Engineer: The surface this antibody Fv covers is the end of a helix, the loop after it and neighbouring strands of a bacterial DUF3107 domain-containing protein.

The target sequence is: MAKTHKVKISLQASLKEYEFEVDDKKKFISEIEGLIKDQGIYWYTDEDGEVGINAGNINSVEFAEEQDKREAGLV

The starting Fv is: VH: EVQLVQSGAEVKKPGASVKVSCKASGYNFTNYWMHWVRQAPGQGLEWIGGISPFFDETIYRRKFQGRVTMTADTSTSTVYMELSSLRSEDTAVYYCARRRNFGFGYWGQGTLVTVSS VL: DVQVTQSPSSLSASVGDRVTITCRSSQSVGILFGKKMLSWYLHKPGKAPQLLIYEASNRASGVPDRFSGSGSGTDFTLTISSLQPEDFATYYCMQLSPNSRTFGQGTKVEIK

Modelled complex:
């Protein structure tokens, strides 16, 4: 099973937060940086469908500690 | 190739409104904010505001709040900027622009709006 | 409000001259991912502005290496090492920060 990284994104002037997992942390950081610079949309898919994040409004990008996932059996 | 093509020049009287269009091609239109910048004669560049076509979300410079409306038509990949209650000071060339690397990397050709009695 | 002042407001120069334009922001420009949010533009009458320098020091695609940018914090410089006939134009800097986007007033570079 490929290792995943839990990401939390908050938006400026919004109570909305996004939580999801990515397979490749380095690729994700490179992609999100480009979209923030260009004011693009970051798309990811969850159980309910596609989710678009207005990257120009991103306030913070946070990564959860992998230790919590190891205790849950994800490592 | 990214292209932004704007509507033609307009002449208006004080108190009227003007609606300028900007048709985008060469990228996924709905996925990126579009901005408007103007230059009045003898003046520098001035940011007016921007719109996210997908979210239909706008941000306007405070100076223009209440007089400017930006809209998007995803079926034609076109953004519109409407400026109301025109004054002679609104005479300017109006540009649409899209960001790249924190700067405005793509620009429309400009639309001259002249406000005169 | 963030104010941006360019110096000089205008200058006269000859082909081959070295030209230096400064940009001072009333507050430090935004930094994200280690990149300074300061850009430079070239603008000629009747044409759209053209991005020259992004992130303070990176040349945009197709911009000749005679154009260079430098600076940090509140003070930034655009240098044209050897002025060419096509470089006679008005130059603008622009700062970007989380809640502000401000162009400088411009610097007109005229042929002597």
């Amino acid at each position: 099973m490929a290792k995943t990284h839990k990401v939390k994104i908050s938006l400026q002037a919004s109570l909305k937060e996004y939580e999801f997992e990515v397979d490749d942390k380095k690729k994700f950081i490179s992609e999100i940086e480009g979209l923030i610079k260009d004011q693009g949309i970051y798309w990811y898919t969850d159980e309910d469908g596609e989710v678009g994040i207005n990257a120009g409004n991103i306030n913070s990008v946070e990564f959860a500690e992998e230790q919590d996932k190891r205790e849950a059996g994800l490592v | 190739e990214v292209q932004l093509v704007q509507s033609g020049a307009e002449v208006k009287k004080p108190g009227a409104s003007v609606k300028v269009s900007c048709k985008a091609s060469g990228y996924n239109f709905t996925n990126y904010w579009m901005h408007w910048v103007r230059q009045a004669p003898g003046q520098g560049l001035e940011w007016i505001g921007g719109i996210s076509p997908f979210f239909d979300e706008t941000i306007y410079r405070r100076k223009f709040q209440g007089r400017v409306t930006m809209t998007a038509d995803t079926s034609t990949s076109t953004v519109y900027m409407e400026l109301s209650s025109l004054r002679s000071e609104d005479t300017a060339v109006y540009y649409c622009a899209r960001r790249r690397n924190f700067g405005f990397g793509y620009w429309g050709q400009g639309t001259l709006v002249t406000v005169s009695s | 409000d963030v104010q941006v002042t360019q110096s000089p407001s205008s200058l006269s120069a000859s082909v081959g001259d070295r030209v230096t334009i400064t940009c001072r922001s009333s507050q430090s420009v935004g930094i994200l991912f280690g990149k300074k949010m300061l850009s430079w533009y070239l603008h000629k009458p009747g044409k759209a502005p053209q991005l020259l320098i992004y992130e303070a020091s990176n040349r945009a695609s197709g911009v000749p290496d005679r154009f260079s940018g430098s600076g940090s914090g509140t003070d930034f410089t655009l240098t044209i090492s050897s002025l060419q006939p096509e470089d006679f134009a008005t130059y603008y800097c622009m700062q970007l920060s989380p809640n502000s986007r401000t162009f400088g007033q411009g610097t007109k570079v005229e042929i002597k």

What holds them together?

Analyst: Target Lys37 and Asp38 end the helix, forming salt bridges with light Glu55 and heavy Arg98 respectively. Heavy CDR1 makes backbone hydrogen bonds with target Gln39 and Ile41, while heavy CDR2 covers target Ile41, Trp43 and Asn54. Numbering is sequential along each chain. Every structure and outcome here is computed rather than measured. Each mutant is compared with the template, the best design so far.

Engineer: Do heavy Trp33 to Ala and heavy Arg99 to Val improve recognition of the target?

Analyst: No, predicted recognition worsens greatly. In the template, both residues lie against target Gln39; the tryptophan also hydrogen-bonds to target Asn54, and the arginine to the backbone of target Lys37. Two small replacements may leave the loop poorly supported, but the mutant has no reliable pose to inspect.

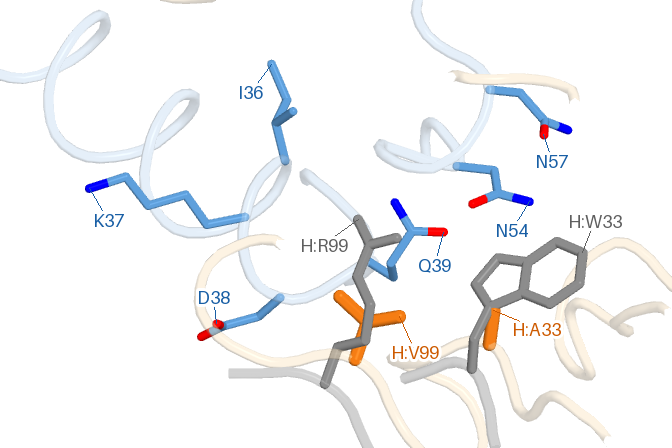
Heavy Trp33 to Ala and Arg99 to Val near target Lys37, Asp38, Gln39 and Asn54, with old side chains gray, new ones orange and target residues blue. In every panel, a dashed line is a polar contact in that particular model; the description keeps to bonds found in a majority of the models.

Engineer: Is heavy Arg98 to Asn with light Glu55 to Val a favourable change?

Analyst: No, it is predicted to be highly unfavourable. Neutral side chains replace the salt-bridge partners of target Asp38 and Lys37, and the Fv cannot be placed with confidence. Lost charge pairing is a likely cause, though neither mutation is isolated.

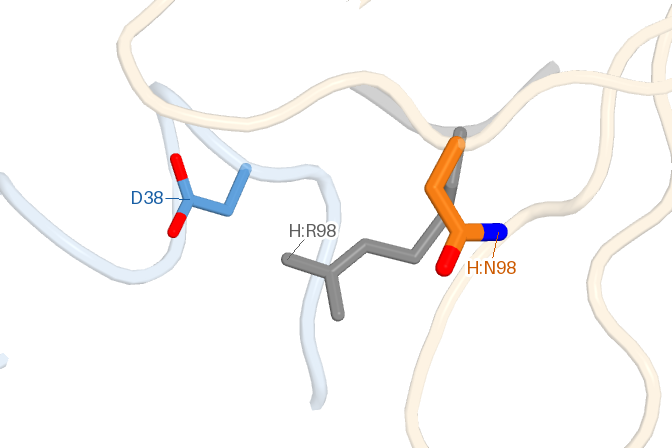
Heavy Arg98 to Asn beside target Asp38, with the mutant laid onto the template's pose.

Engineer: Up, down or flat: how do heavy Asn31 to Asp and heavy Ser52 to Leu affect binding?

Analyst: Up, in the prediction, and this becomes the template. The aspartate keeps the backbone bond to target Ile41 and adds packing and a hydrogen bond with target Trp43. Where serine only grazes target Asn54, leucine rests against it and target Ile41. Together these gains seem to outweigh some lost heavy Phe55 packing and the lost bond from heavy Glu57 to target Asn54.

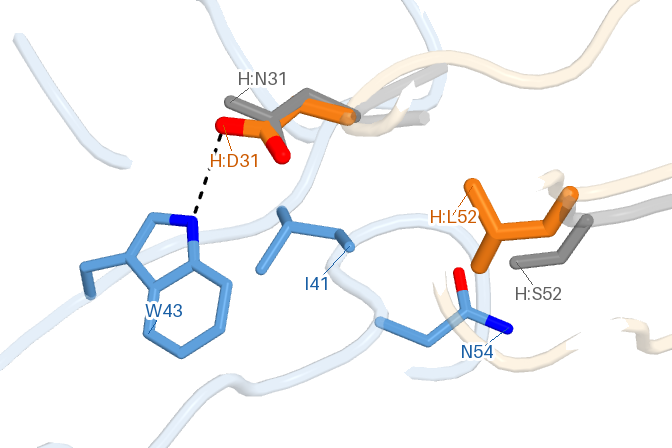
Heavy Asn31 to Asp and Ser52 to Leu with target Ile41, Trp43 and Asn54.

Engineer: Is heavy Arg100 to Lys deleterious to binding?

Analyst: No, it is predicted to be neutral, so the template stays. Arginine forms a salt bridge with target Asp38, whereas lysine only brushes target Lys37 and Asp38. Keeping a positive charge nearby may suffice.

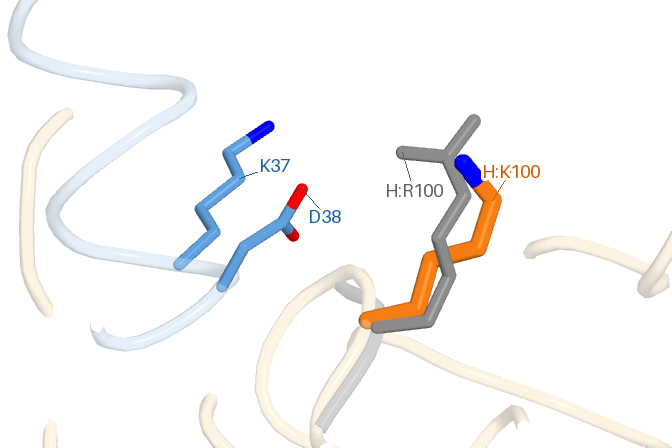
Heavy Arg100 to Lys beside target Lys37 and Asp38.

Engineer: Does recognition improve with heavy His35 to Thr, Leu52 to Tyr and Asn101 to Arg, plus light Pro98 to Phe?

Analyst: No, modelled recognition is far worse. In the template, heavy His35 hydrogen-bonds to target Gln39, heavy Leu52 covers target Ile41, and the heavy Asn101 backbone bonds to target Asp38. Light Pro98 hardly reaches target Gln12. Three larger side chains could crowd the interface, but without a trustworthy pose the cause remains open.

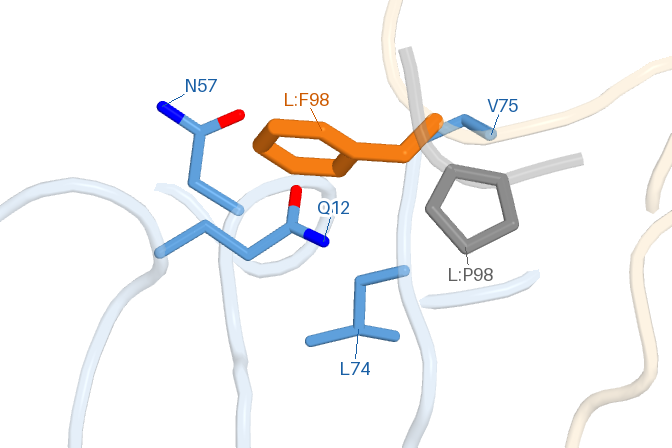
Light Pro98 to Phe, laid onto the template's pose, near target Gln12, Asn57, Leu74 and Val75.

Engineer: Are heavy Trp33 to Lys and Arg99 to Asn, with light Phe33 to Leu and Leu96 to Asn, favourable?

Analyst: Neither favourable nor harmful, by prediction, so none is kept. Heavy Lys33 retains the backbone bond and packing with target Gln39 but loses the bond to target Asn54, which heavy Glu57 picks up. Heavy Asn99 preserves arginine's contacts and adds a bond to the backbone of target Lys37. Light Leu33 extends its helix packing to that lysine, while light position 96 has no steady contact either way. Light Arg101 gains a bond to target Gln39. Gains and losses may cancel.

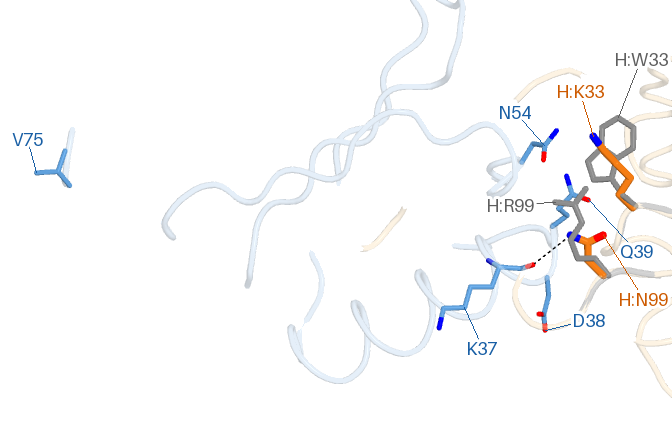
Heavy Trp33 to Lys and Arg99 to Asn with target Lys37, Asp38, Gln39 and Asn54.

Engineer: Does binding go up, down or stay flat with heavy Glu57 to Gly and Arg100 to Lys?

Analyst: Predicted binding goes sharply down. Glycine gives up marginal contact with target Asn54 and Asn57, and lysine again loses the bridge to target Asp38. Since the lysine alone is neutral, suspicion falls on glycine or the combination. Glycine might loosen heavy CDR2; the contacts alone do not explain so large a drop.

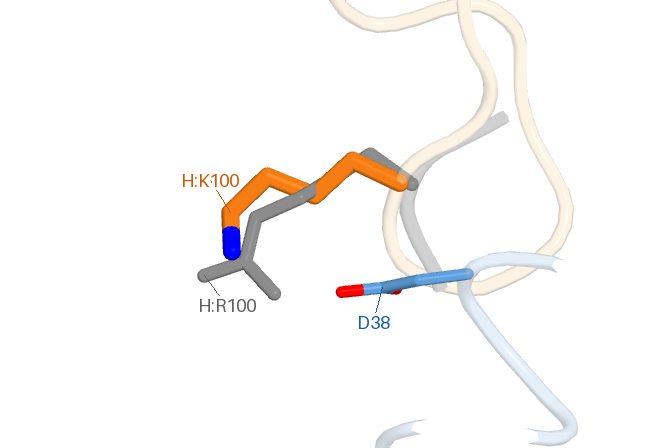
Heavy Arg100 to Lys next to target Asp38.

Engineer: Are heavy Arg100 to His and Asn101 to Trp deleterious?

Analyst: Yes, severely so in the prediction. Histidine, usually uncharged, offers target Asp38 a hydrogen bond in place of a salt bridge. Tryptophan keeps the backbone bond to that residue but adds bulk without new contacts. Either lost charge or added size could matter.

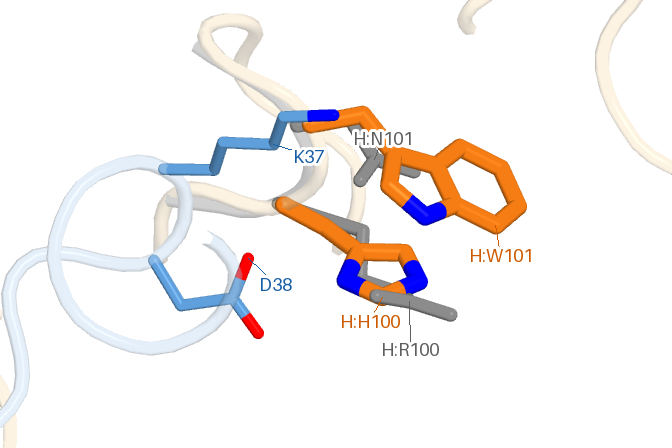
Heavy Arg100 to His and Asn101 to Trp near target Lys37 and Asp38.

Engineer: Does heavy Asn101 to Asp confer improved recognition?

Analyst: No, computed recognition worsens greatly. The backbone bond survives, but a negative side chain now sits near negative target Asp38. Heavy Arg99 also trades its bond to target Gln39 for bonds to the backbone of target Ile36 and Lys37. Repulsion may contribute in this template, though the contacts do not establish that.

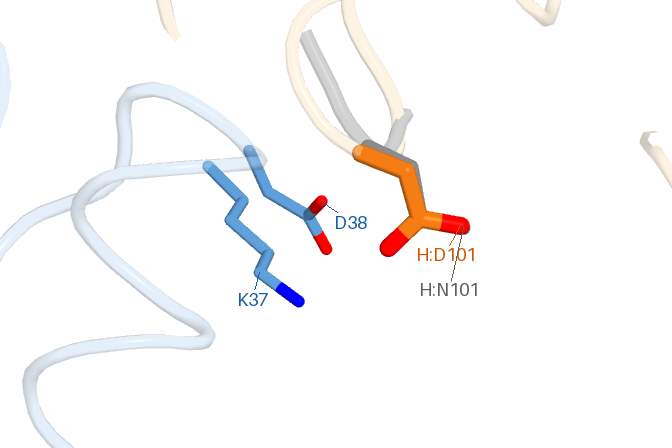
Heavy Asn101 to Asp beside target Lys37 and Asp38.

Engineer: Is heavy Arg99 to Gln with light Phe33 to Leu favourable?

Analyst: No, it is predicted to be very unfavourable, and no dependable pose emerges. The template's arginine lies along target Asp38 and Gln39, and its phenylalanine against target Glu33 and Ile36. An earlier mutant tolerates the same leucine with asparagine at heavy 99, so the trouble may be glutamine or the different accompanying residues.

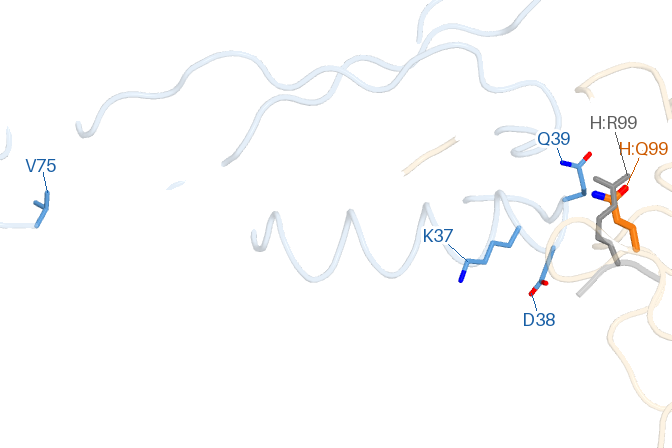
Heavy Arg99 to Gln with target Lys37, Asp38, Gln39 and Val75.

Engineer: Up, down or flat for light Arg101 to Tyr?

Analyst: Predicted binding goes up, making this the template. Arginine has no steady target contact, whereas tyrosine hydrogen-bonds to target Gln39. Heavy Arg99 shifts its hydrogen bonding from that glutamine to the backbone of target Ile36 and Lys37. The rigid ring plausibly positions a polar group better than flexible arginine does.

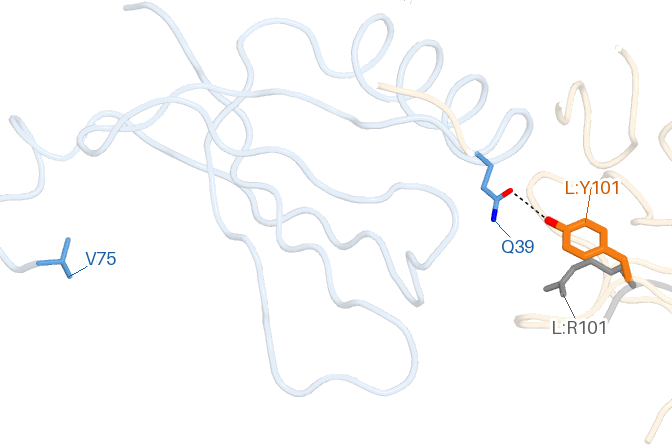
Light Arg101 to Tyr near target Gln39 and Val75.

Engineer: Is it deleterious to combine heavy Asp31 to Asn and Arg100 to Gly with light Lys35 to Phe and Tyr101 to Ser?

Analyst: Yes, the predicted harm is large. Heavy Asn31 loses the bond to target Trp43, light Ser101 loses the one to target Gln39, and heavy Arg99 releases the helix backbone. Heavy position 100 makes only glancing contact in both models. Light Phe35 removes a positive charge near target Lys37 and packs against it and target Glu33, apparently too little compensation.

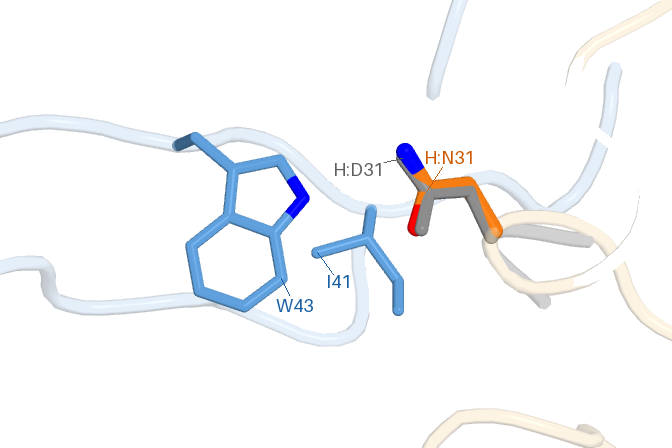
Heavy Asp31 to Asn beside target Ile41 and Trp43.

Engineer: Do heavy Thr30 to Ala and Trp33 to Lys, with light Phe33 to Leu and Met37 to Leu, improve recognition?

Analyst: Yes, predicted recognition improves, and all four enter the template. Light Leu33 keeps the packing against target Glu33 and Ile36 and adds target Lys37, whose long hydrocarbon stem may suit leucine. Heavy Lys33 holds target Gln39 as tryptophan does, but gives up target Asn54. Heavy position 30 still skims target Ile41, and light position 37 still lacks a steady contact. No single mutation can take the credit.

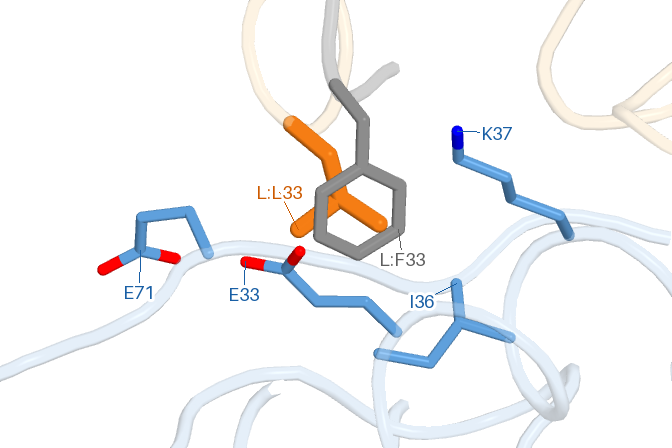
Light Phe33 to Leu with target Glu33, Ile36, Lys37 and Glu71.

Engineer: Are heavy Tyr32 to His and Glu57 to Lys favourable for binding?

Analyst: No, they are computed to be strongly unfavourable. The smaller ring keeps target Asp38 and Gly40 but no longer reaches target Leu35. Lysine reverses the charge and loses the bond that heavy Glu57 makes to target Asn54 in this template. Heavy Phe55 and Arg99 also lose packing, suggesting a wider loosening.

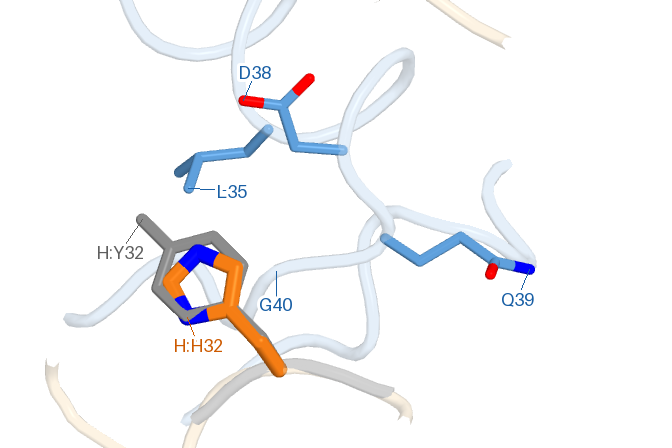
Heavy Tyr32 to His among target Leu35, Asp38, Gln39 and Gly40.

Engineer: On this template, is binding up, down or flat with heavy Arg100 to Lys?

Analyst: Flat, as modelled, and arginine stays. Its salt bridge to target Asp38 again dwindles to a faint contact. That bridge seems dispensable, perhaps because heavy Arg98 already pairs with the same aspartate.

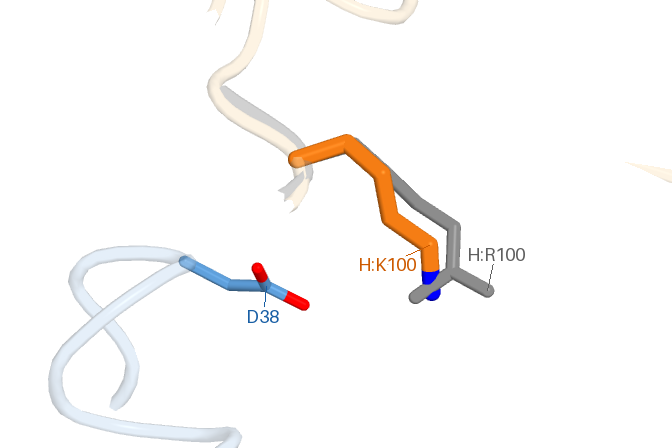
Heavy Arg100 to Lys alongside target Asp38.

Engineer: Is heavy Asn101 to Asp deleterious on this template?

Analyst: No, here it is predicted to be neutral, and it is not kept. The backbone bond persists and the like charge again sits near target Asp38, which loses its heavy Arg99 packing and heavy Arg100 bridge. The contacts do not explain why the earlier penalty vanishes, but a mutation's effect evidently depends on its template.

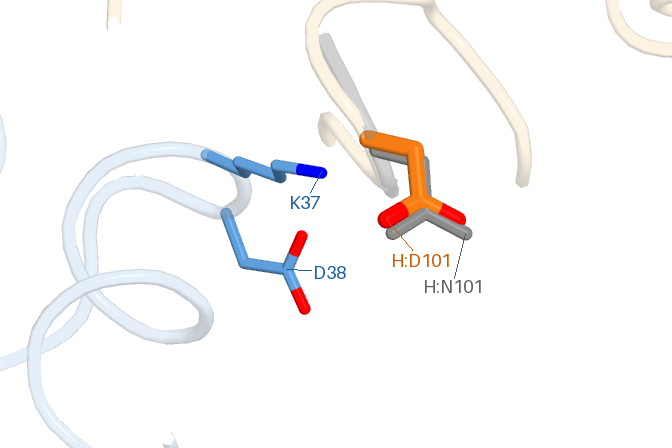
Heavy Asn101 to Asp near target Lys37 and Asp38.

Engineer: Does heavy Asp31 to Ile give better recognition?

Analyst: No, predicted recognition worsens. Isoleucine keeps the backbone bond and packing with target Ile41, but its side chain cannot accept a hydrogen bond from target Trp43. Heavy Arg99 also loses packing against target Asp38. Since asparagine misses the tryptophan bond too, aspartate seems particularly suited here.

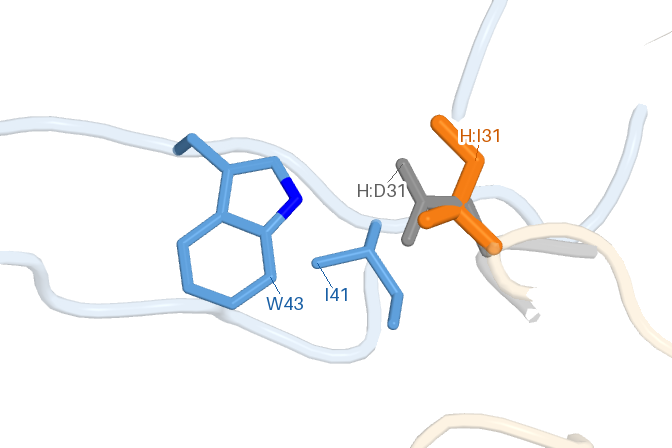
Heavy Asp31 to Ile beside target Ile41 and Trp43.

Engineer: Is heavy Glu57 to Ser with light Glu55 to Asp a favourable change?

Analyst: No, it is unfavourable in the prediction. Serine loses the hydrogen bond to target Asn54, and aspartate, despite keeping the charge, loses the salt bridge to target Lys37. Heavy Phe55 leaves target Gly52, although light Lys35 no longer sits close to target Lys37. Both replacements are shorter, so reach probably matters, but their effects are not separated.

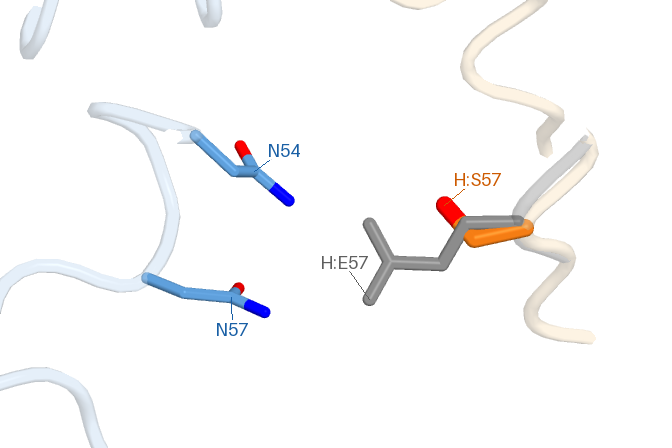
Heavy Glu57 to Ser near target Asn54 and Asn57.

Engineer: Which design is best overall?

Analyst: The current template, which has a confident modelled interface and is predicted to bind far better than the start. It carries heavy Ala30, Asp31, Lys33 and Leu52, with light Leu33, Leu37 and Tyr101.

Its sequence is: VH: EVQLVQSGAEVKKPGASVKVSCKASGYNFADYKMHWVRQAPGQGLEWIGGILPFFDETIYRRKFQGRVTMTADTSTSTVYMELSSLRSEDTAVYYCARRRNFGFGYWGQGTLVTVSS VL: DVQVTQSPSSLSASVGDRVTITCRSSQSVGILLGKKLLSWYLHKPGKAPQLLIYEASNRASGVPDRFSGSGSGTDFTLTISSLQPEDFATYYCMQLSPNSYTFGQGTKVEIK

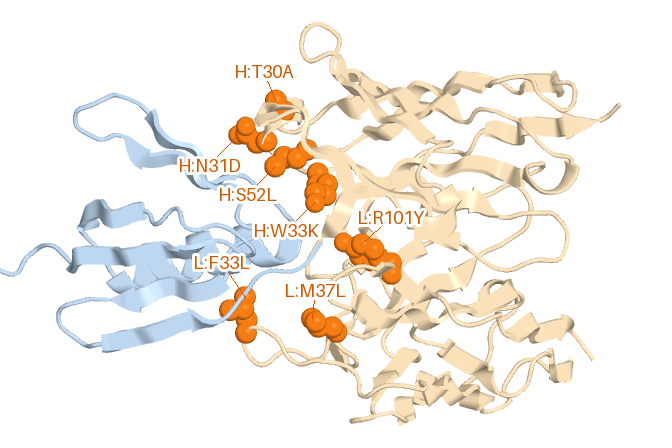
The whole final complex, with the target pale blue, the binder pale orange and side chains that differ from the start as orange spheres.

Engineer: What does this target want from a binder?

Analyst: At the helix end, the predictions favour opposite charges with enough reach: heavy Arg98 for target Asp38 and light Glu55 for target Lys37. Heavy Arg99 and Phe102 hold the adjoining backbone, while heavy Tyr32 and light Leu33 supply aromatic and aliphatic packing. Heavy position 100 accepts arginine or lysine.

For target Gln39, they favour hydrogen-bonding rings at heavy His35 and light Tyr101, plus a long side chain at heavy 33. On the strands, they favour hydrophobic heavy Leu52, Phe54 and Phe55 around target Ile41, flanked by hydrogen-bond acceptors: heavy Asp31 for target Trp43 and heavy Glu57 for target Asn54.

Much of the evidence comes from combined mutations, but it argues against shortening the two glutamates, removing both starting salt bridges, shrinking heavy 33 and 99 together, or putting isoleucine at heavy 31. A negative charge at heavy 101, beside target Asp38, is predicted to be neutral at best and very costly at worst.